Substitutions in an antibody against Tha p 1

The antibody covers a patch of helix and flanking loops on Tha p 1, an allergen of the pine processionary moth, Thaumetopoea pityocampa. The patch is rich in charged side chains, with a few hydrophobic ones among them.

Target sequence: GETYSDKYDTIDVNEVLQSERLLKGYVECLLDKGRCTPDGKELKDTLPDALEHECSKCTEKQKSGADTVIRHLVNKRPELWKELAVKYDPENIYQERYKDRLESVKEH

Starting antibody variable domains: VH: QVQLVQSGAEVKKPGSSVKVSCKASGYTFTFYKIHWVRQAPGQGLEWMGEILLGSGSTDYNQRFKGRVTITADESTSTAYMELSSLRSEDTAVYYCARDDADDIFVIPIWGQGTLVTVSS VL: DIVMTQTPLSLSVTPGQPASISCRSSQSLQLINGRTLLHWYLQKPGQSPQLLIYEGSNRFSGVPDRFSGSGSGTDFTLKISRVEAEDVGVYYCMQNFDLPLTFGQGTKLEIK

Predicted starting complex, target first:
Amino acid sequence: GETYSDKYDTIDVNEVLQSERLLKGYVECLLDKGRCTPDGKELKDTLPDALEHECSKCTEKQKSGADTVIRHLVNKRPELWKELAVKYDPENIYQERYKDRLESVKEH
Amino acid sequence: QVQLVQSGAEVKKPGSSVKVSCKASGYTFTFYKIHWVRQAPGQGLEWMGEILLGSGSTDYNQRFKGRVTITADESTSTAYMELSSLRSEDTAVYYCARDDADDIFVIPIWGQGTLVTVSS
Amino acid sequence: DIVMTQTPLSLSVTPGQPASISCRSSQSLQLINGRTLLHWYLQKPGQSPQLLIYEGSNRFSGVPDRFSGSGSGTDFTLKISRVEAEDVGVYYCMQNFDLPLTFGQGTKLEIK
Repeated sequence: GETYSDKYDTIDVNEVLQSERLLKGYVECLLDKGRCTPDGKELKDTLPDALEHECSKCTEKQKSGADTVIRHLVNKRPELWKELAVKYDPENIYQERYKDRLESVKEH
Repeated sequence: QVQLVQSGAEVKKPGSSVKVSCKASGYTFTFYKIHWVRQAPGQGLEWMGEILLGSGSTDYNQRFKGRVTITADESTSTAYMELSSLRSEDTAVYYCARDDADDIFVIPIWGQGTLVTVSS
Repeated sequence: DIVMTQTPLSLSVTPGQPASISCRSSQSLQLINGRTLLHWYLQKPGQSPQLLIYEGSNRFSGVPDRFSGSGSGTDFTLKISRVEAEDVGVYYCMQNFDLPLTFGQGTKLEIK
């Protein structure tokens, strides 16, 4: 099937997650609290569709990157995770649908 | 043109607080970051913290944790930095600075600086 | 914290001669998309810092072309092809890859 653009698939999400400024910049873009870079804008535009359709249009690298980012946010930046959830999952649909996967990434 | 104009010099006693203002002109006072940077006499530059205008979200250099409070008042287009429990080593020029309209990682616009002298 | 180390800390140059200032970071400042979050400032005597070079090699508006920046990863260089009297002051590198933002110690440039 059709997939989202792979223009940014060379991005190493681990490097993004190690830079607090870069991570916050993307989150601020996604939350409409700050300006977006071109790749941040594309992420923002595609995120609702990806959440609704379980990333069915994502490349394999995008799926792997999403898992890495979610693990980091849930475990290391829960305050940012909460803000994103309020905006993009206000009825808790995504978190309920994927509850087993989310529980598997949590650290205790 | 875009300008940041800071409040005037202050002389303070140890243990007191100082609140420096940074008034913006020439642009809409939202979605920019205002940074605070200080410079002790004869020394280098030290970042103190930042505020995202609009949301009010702040980040602080942990070196100042508990002593620095950064705020903003959108109605007056003014950001503030308050430093408490002043010590003689807090004697410095305090600068505010704003990020670029097109690139949040570039900080081209600086205020004129505010000298704060802490003397016993 | 990312440590920024400048060399030399002081530089005395004959007018018209080149100058070179080095800055090293304790970790890579390069984003995935190739951008480098390393910037150079000049603080002239009695003035606020002014931006010279942003993101490794880009001259800020109004900065003469005798200033150039280069480098990658953790090693960066600011060059002045022909030093002029107005170039005196203290040069700082700065990173905003991660918080806290950090500056090098400064390099004082003097005319001899």

All structures and outcomes here are computed, not measured, and reflect how a structure prediction model rates each variant's interface. Each round changes the parent, meaning the best design so far. Antibody residues are labelled heavy or light, and unlabelled residues belong to the target. Numbering runs sequentially along each chain rather than following an antibody scheme.

Round 1. Heavy L52K in CDR-H2 and light F97K in CDR-L3 give a variant predicted to bind more weakly. Both replace a hydrophobic side chain with a positive charge. Neither design is placed reliably on the target, so contacts cannot explain the result. The starting design remains the parent.

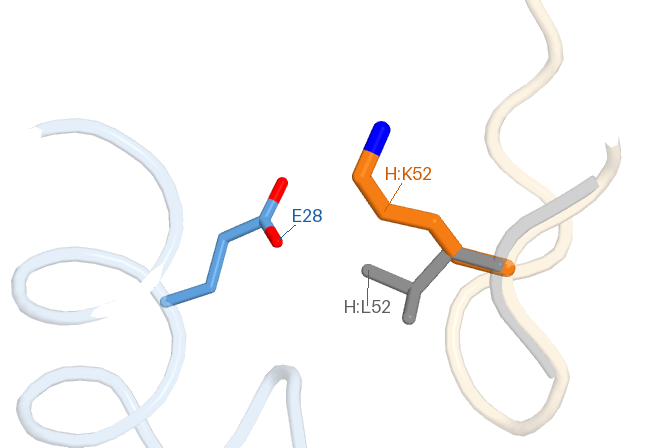
Heavy L52K near E28, with the old binder laid onto the new pose, the old side chain gray, the new one orange and target residues blue. Each close-up shows one of several predicted models, with close polar atoms joined by dashes; only those that persist from model to model count as bonds in the text.

Round 2. With heavy K33Y in CDR-H1 and light L99Y in CDR-L3, the antibody is predicted to bind more tightly. It now settles into a defined position, with heavy Y33 against K24 and light Y99 against E20 and R21. Tyrosine rings plausibly offer broad surfaces for the hydrocarbon stems of these charged residues. Both substitutions carry forward, though this round cannot divide the credit.

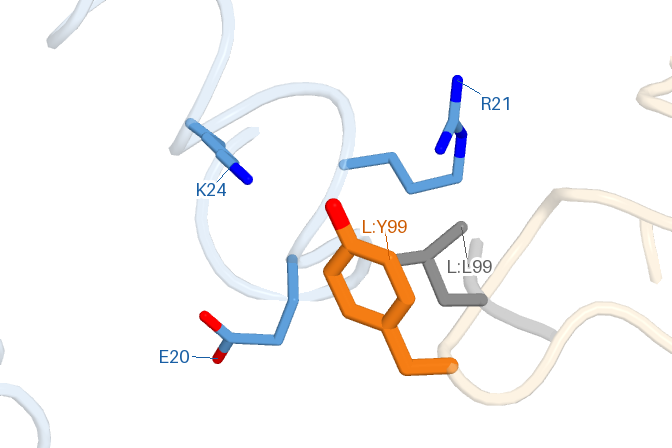
Light L99Y with target E20, R21 and K24.

Round 3. Heavy Y33W with light F97Q leaves predicted binding about the same. Tryptophan rests on K24 as tyrosine does. Light Q97 keeps the hydrogen bond from its backbone to S19 and touches L22 instead of Q18. Elsewhere, heavy I104 gains contact with R35 and T37 while heavy E50 loses its salt bridge to K24, perhaps an even trade. The parent stays.

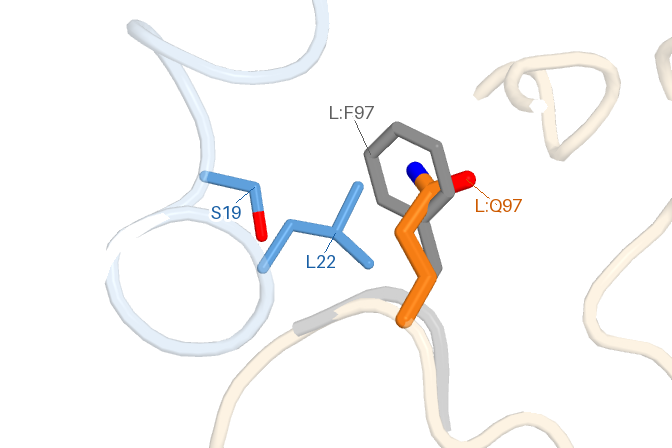
Light F97Q with S19 and L22, the old binder overlaid on the new pose.

Round 4. Light L31K in CDR-L1, paired with light F97A, is predicted to bind about as tightly as the parent. Light position 31 shifts its contact from E15 to L22, and light A97 gives up Q18 but still bonds to S19. That bond uses the antibody's backbone, which may explain why so small a side chain is tolerated. Neither substitution is kept.

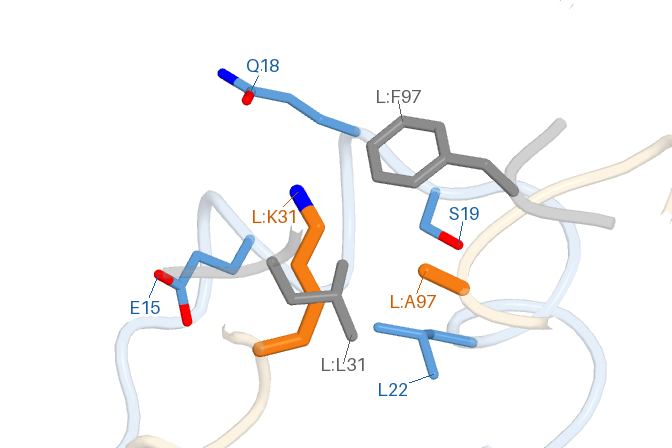
Light F97A and light L31K with E15, Q18, S19 and L22.

Round 5. Heavy F105M in CDR-H3 and light I32S in CDR-L1 yield a design predicted to bind more tightly, and both are kept. Where isoleucine only leans on E15, light S32 hydrogen bonds to it through both side chain and backbone, and also bonds to the backbone of T10 and D12. Heavy M105 largely gives up the ring's packing on R21 and L22. A small polar residue seems to suit this acidic stretch, but neither substitution is tested alone.

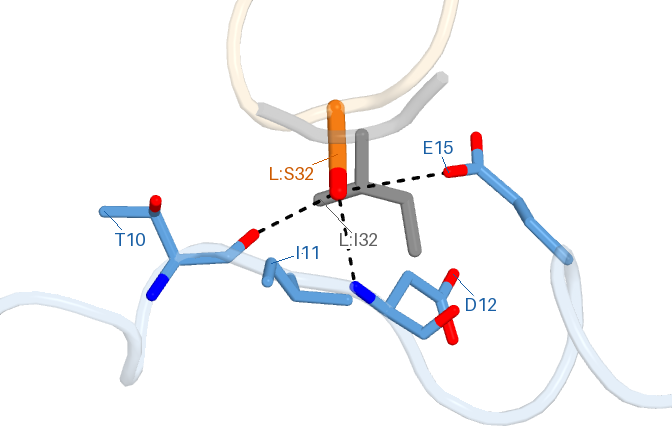
Light I32S with T10, I11, D12 and E15, the old binder overlaid on the new pose.

Round 6. Light N96D in CDR-L3 is predicted to bind more tightly and becomes the parent. The hydrogen bond from its backbone to R21 survives, and simple contact with that arginine turns into a salt bridge. Aspartate has nearly the shape of asparagine, so the added negative charge is the likely cause.

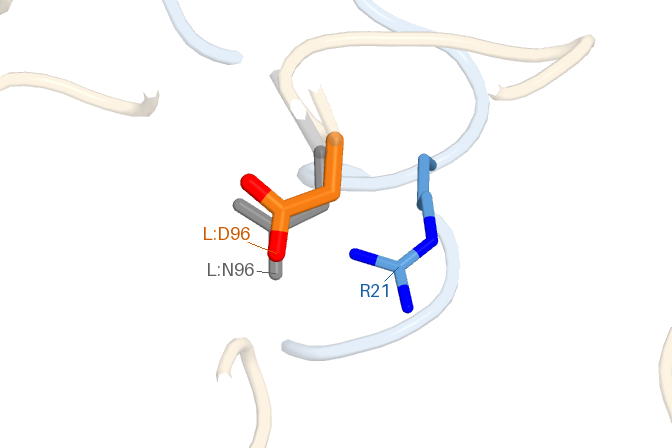
Light N96D with target R21.

Round 7. With light F97L, the design is predicted to bind slightly more tightly. Leucine preserves the backbone bond to S19 and the contact with L22, though it no longer packs against S19. Light L31 now reaches L22 too, suggesting that the smaller residue lets both leucines gather around this hydrophobic spot. The substitution is kept.

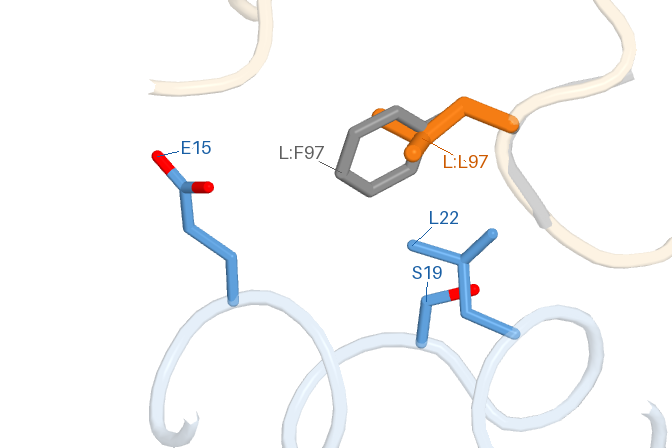
Light F97L with E15, S19 and L22.

Round 8. Heavy H35D in CDR-H1 makes little difference to predicted binding and is dropped. The histidine only grazes R21, and the aspartate makes no lasting contact with the target. An acid in the neighbourhood of an arginine apparently adds little unless it is positioned to pair with it.

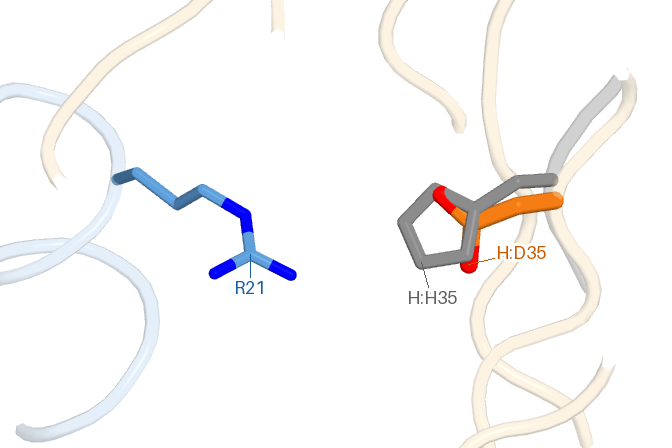
Heavy H35D with target R21.

Round 9. Light S32H, together with light D98N in CDR-L3, is predicted to bind more weakly, so the parent stands. The bulkier histidine gives up serine's bonds to T10, D12 and E15 and lies against N14 and Q18. Light N98 bonds to the backbone of Q18 and E20, where aspartate holds that of E20 and R21. Either rearrangement could account for the loss.

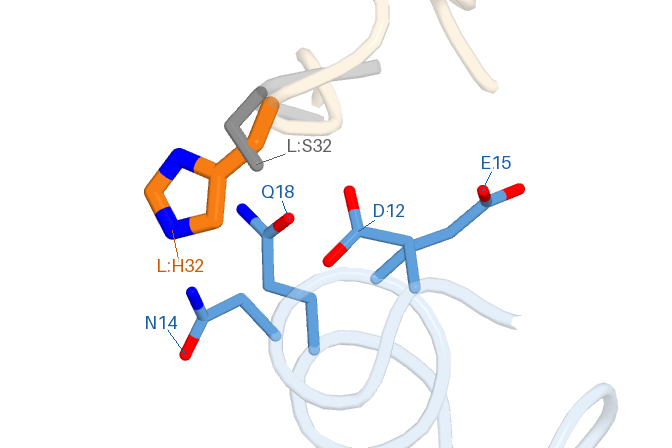
Light S32H with D12, N14, E15 and Q18, the old binder overlaid on the new pose.

Round 10. Light N33K in CDR-L1 gives a variant predicted to bind more weakly, and it is set aside. Asparagine rests on T10 and I11, whereas lysine forms a salt bridge with E15 and bonds to the T10 backbone. Meanwhile light S32 loses its bond to T10, light L31 leaves L22, and heavy Y33 loses its bond to E28. The new charge pair seems to cost more in displaced contacts than it supplies.

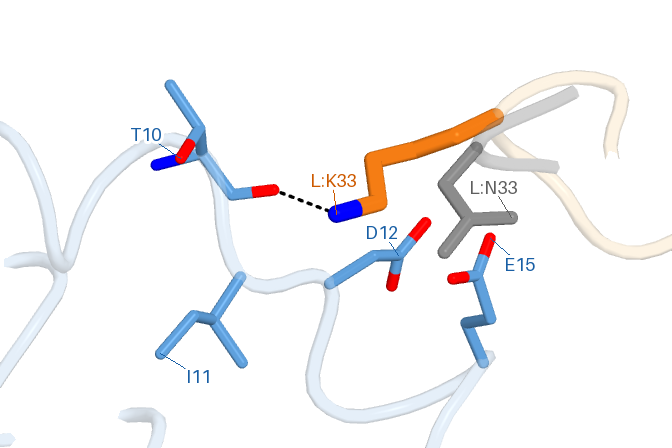
Light N33K with T10, I11, D12 and E15, the old binder overlaid on the new pose.

Round 11. After heavy D99Y in CDR-H3, predicted binding is essentially unchanged. A salt bridge to R35 gives way to packing and a hydrogen bond with R21, while heavy T30 and heavy A101 pick up contacts with R35. The gains and losses appear to cancel, and the parent keeps its aspartate.

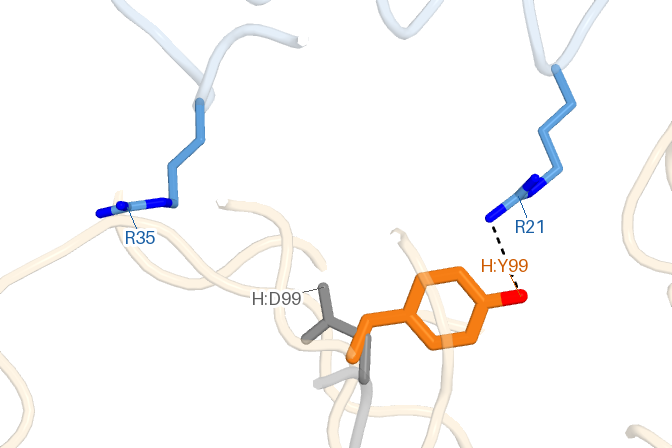
Heavy D99Y with target R21 and R35.

Round 12. Light Y99L, which restores the starting residue, is predicted to bind far more weakly. Tyrosine spans E20, R21 and K24, but leucine reaches only R21. The hydrogen bonds from heavy S57 to K24 and from light D96 to R21 also disappear. This single change isolates the value of the tyrosine, whose ring probably steadies the helix against both chains. Light Y99 stays.

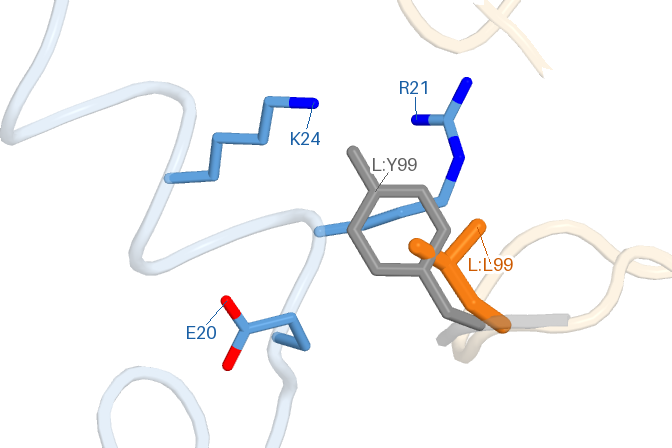
Light Y99L with E20, R21 and K24.

Round 13. Heavy P108A in CDR-H3 is predicted to bind slightly more tightly and carries forward. Neither residue makes lasting contact with the target, so direct contacts do not explain the gain. Removing proline may relax the loop, which would fit the new packing of heavy M105 against R35.

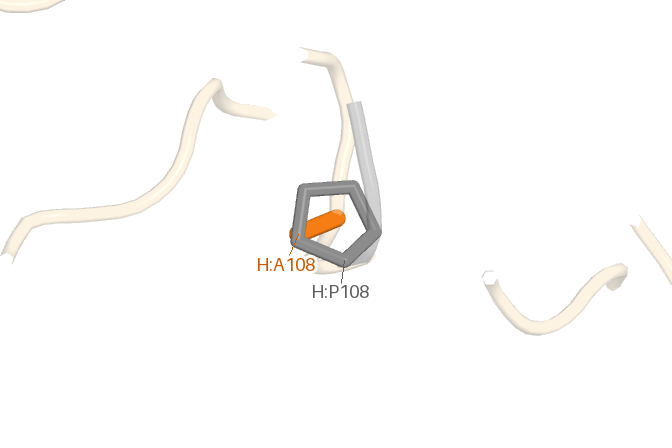
Heavy P108A, with no target residue near enough to draw.

Round 14. Combining light N33R and light D98G gives a design predicted to bind far more weakly, and neither is kept. Arginine touches T10 but loses I11. Glycine only brushes S19 and has no side chain to bond with the backbone of E20 and R21. Losing those bonds is a plausible cause, although the arginine may share the blame, since lysine at that position is also unfavorable.

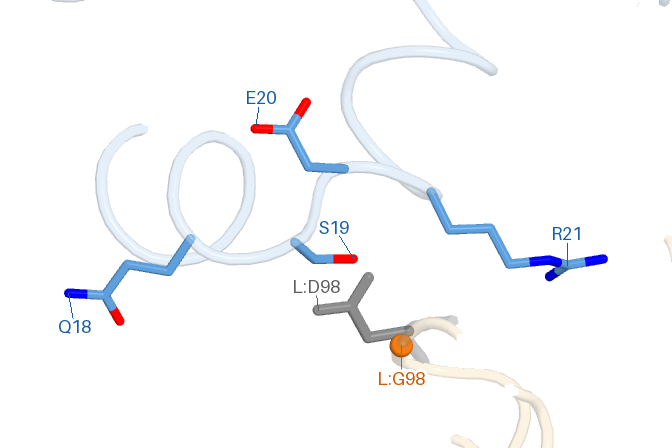
Light D98G with Q18, S19, E20 and R21.

Round 15. Heavy A101D in CDR-H3 leaves predicted binding level with the parent and is not adopted. Alanine and aspartate alike only skim R35. No salt bridge forms between the opposite charges, which probably explains why the acid brings no benefit.

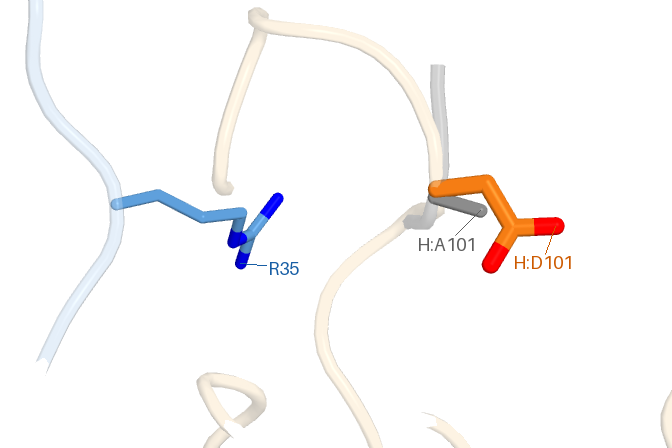
Heavy A101D with target R35.

Round 16. With light L37F in CDR-L1, the antibody is predicted to bind slightly more tightly, and the substitution is kept. Leucine hardly reaches L22, while the larger ring sits against it. The gain may be small because light S32 loses its bonds to the T10 and D12 backbone and light D96 loses its salt bridge with R21.

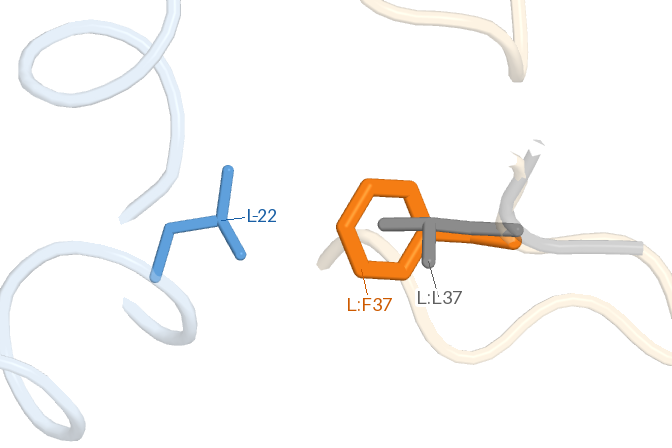
Light L37F with target L22.

The design from round 16 is the best overall, and it is predicted to bind far more tightly than the start, with a confidently modelled interface. Its heavy chain carries K33Y, F105M and P108A, and its light chain carries I32S, L37F, N96D, F97L and L99Y.

Final sequences: VH: QVQLVQSGAEVKKPGSSVKVSCKASGYTFTFYYIHWVRQAPGQGLEWMGEILLGSGSTDYNQRFKGRVTITADESTSTAYMELSSLRSEDTAVYYCARDDADDIMVIAIWGQGTLVTVSS VL: DIVMTQTPLSLSVTPGQPASISCRSSQSLQLSNGRTFLHWYLQKPGQSPQLLIYEGSNRFSGVPDRFSGSGSGTDFTLKISRVEAEDVGVYYCMQDLDYPLTFGQGTKLEIK

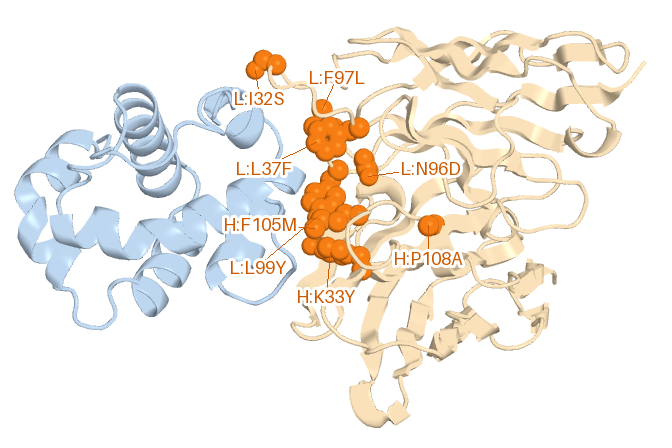
The final complex, with the target pale blue, the antibody pale orange and side chains that differ from the start as orange spheres.

The predictions favor a binder that grips the helical stretch from S19 to K24. The clearest preference is for tyrosine at light 99, lying across E20, R21 and K24. Beside it, aspartate is favored at light 96, near R21, and appears useful at light 98, where it bonds to the target backbone. L22 suits hydrophobic partners, with small gains from light F37 and light L97, although light 97 tolerates varied side chains. The stretch from T10 to E15 seems to prefer compact polar residues such as light S32 and light N33.

The heavy chain completes the modelled interface. Heavy E50, heavy D59 and heavy D99 pair with R21, K24 and R35 respectively, though the last can give way to tyrosine, and heavy Y33 bonds to E28. The predictions argue against replacing the light 99 ring with leucine and against long basic residues at light 33. From paired substitutions only, they also caution against bulk at light 32 and removing the acid at light 98. Extra acids that cannot reach a partner bring no predicted gain, and even a new salt bridge can be a poor trade when it disturbs neighbouring contacts.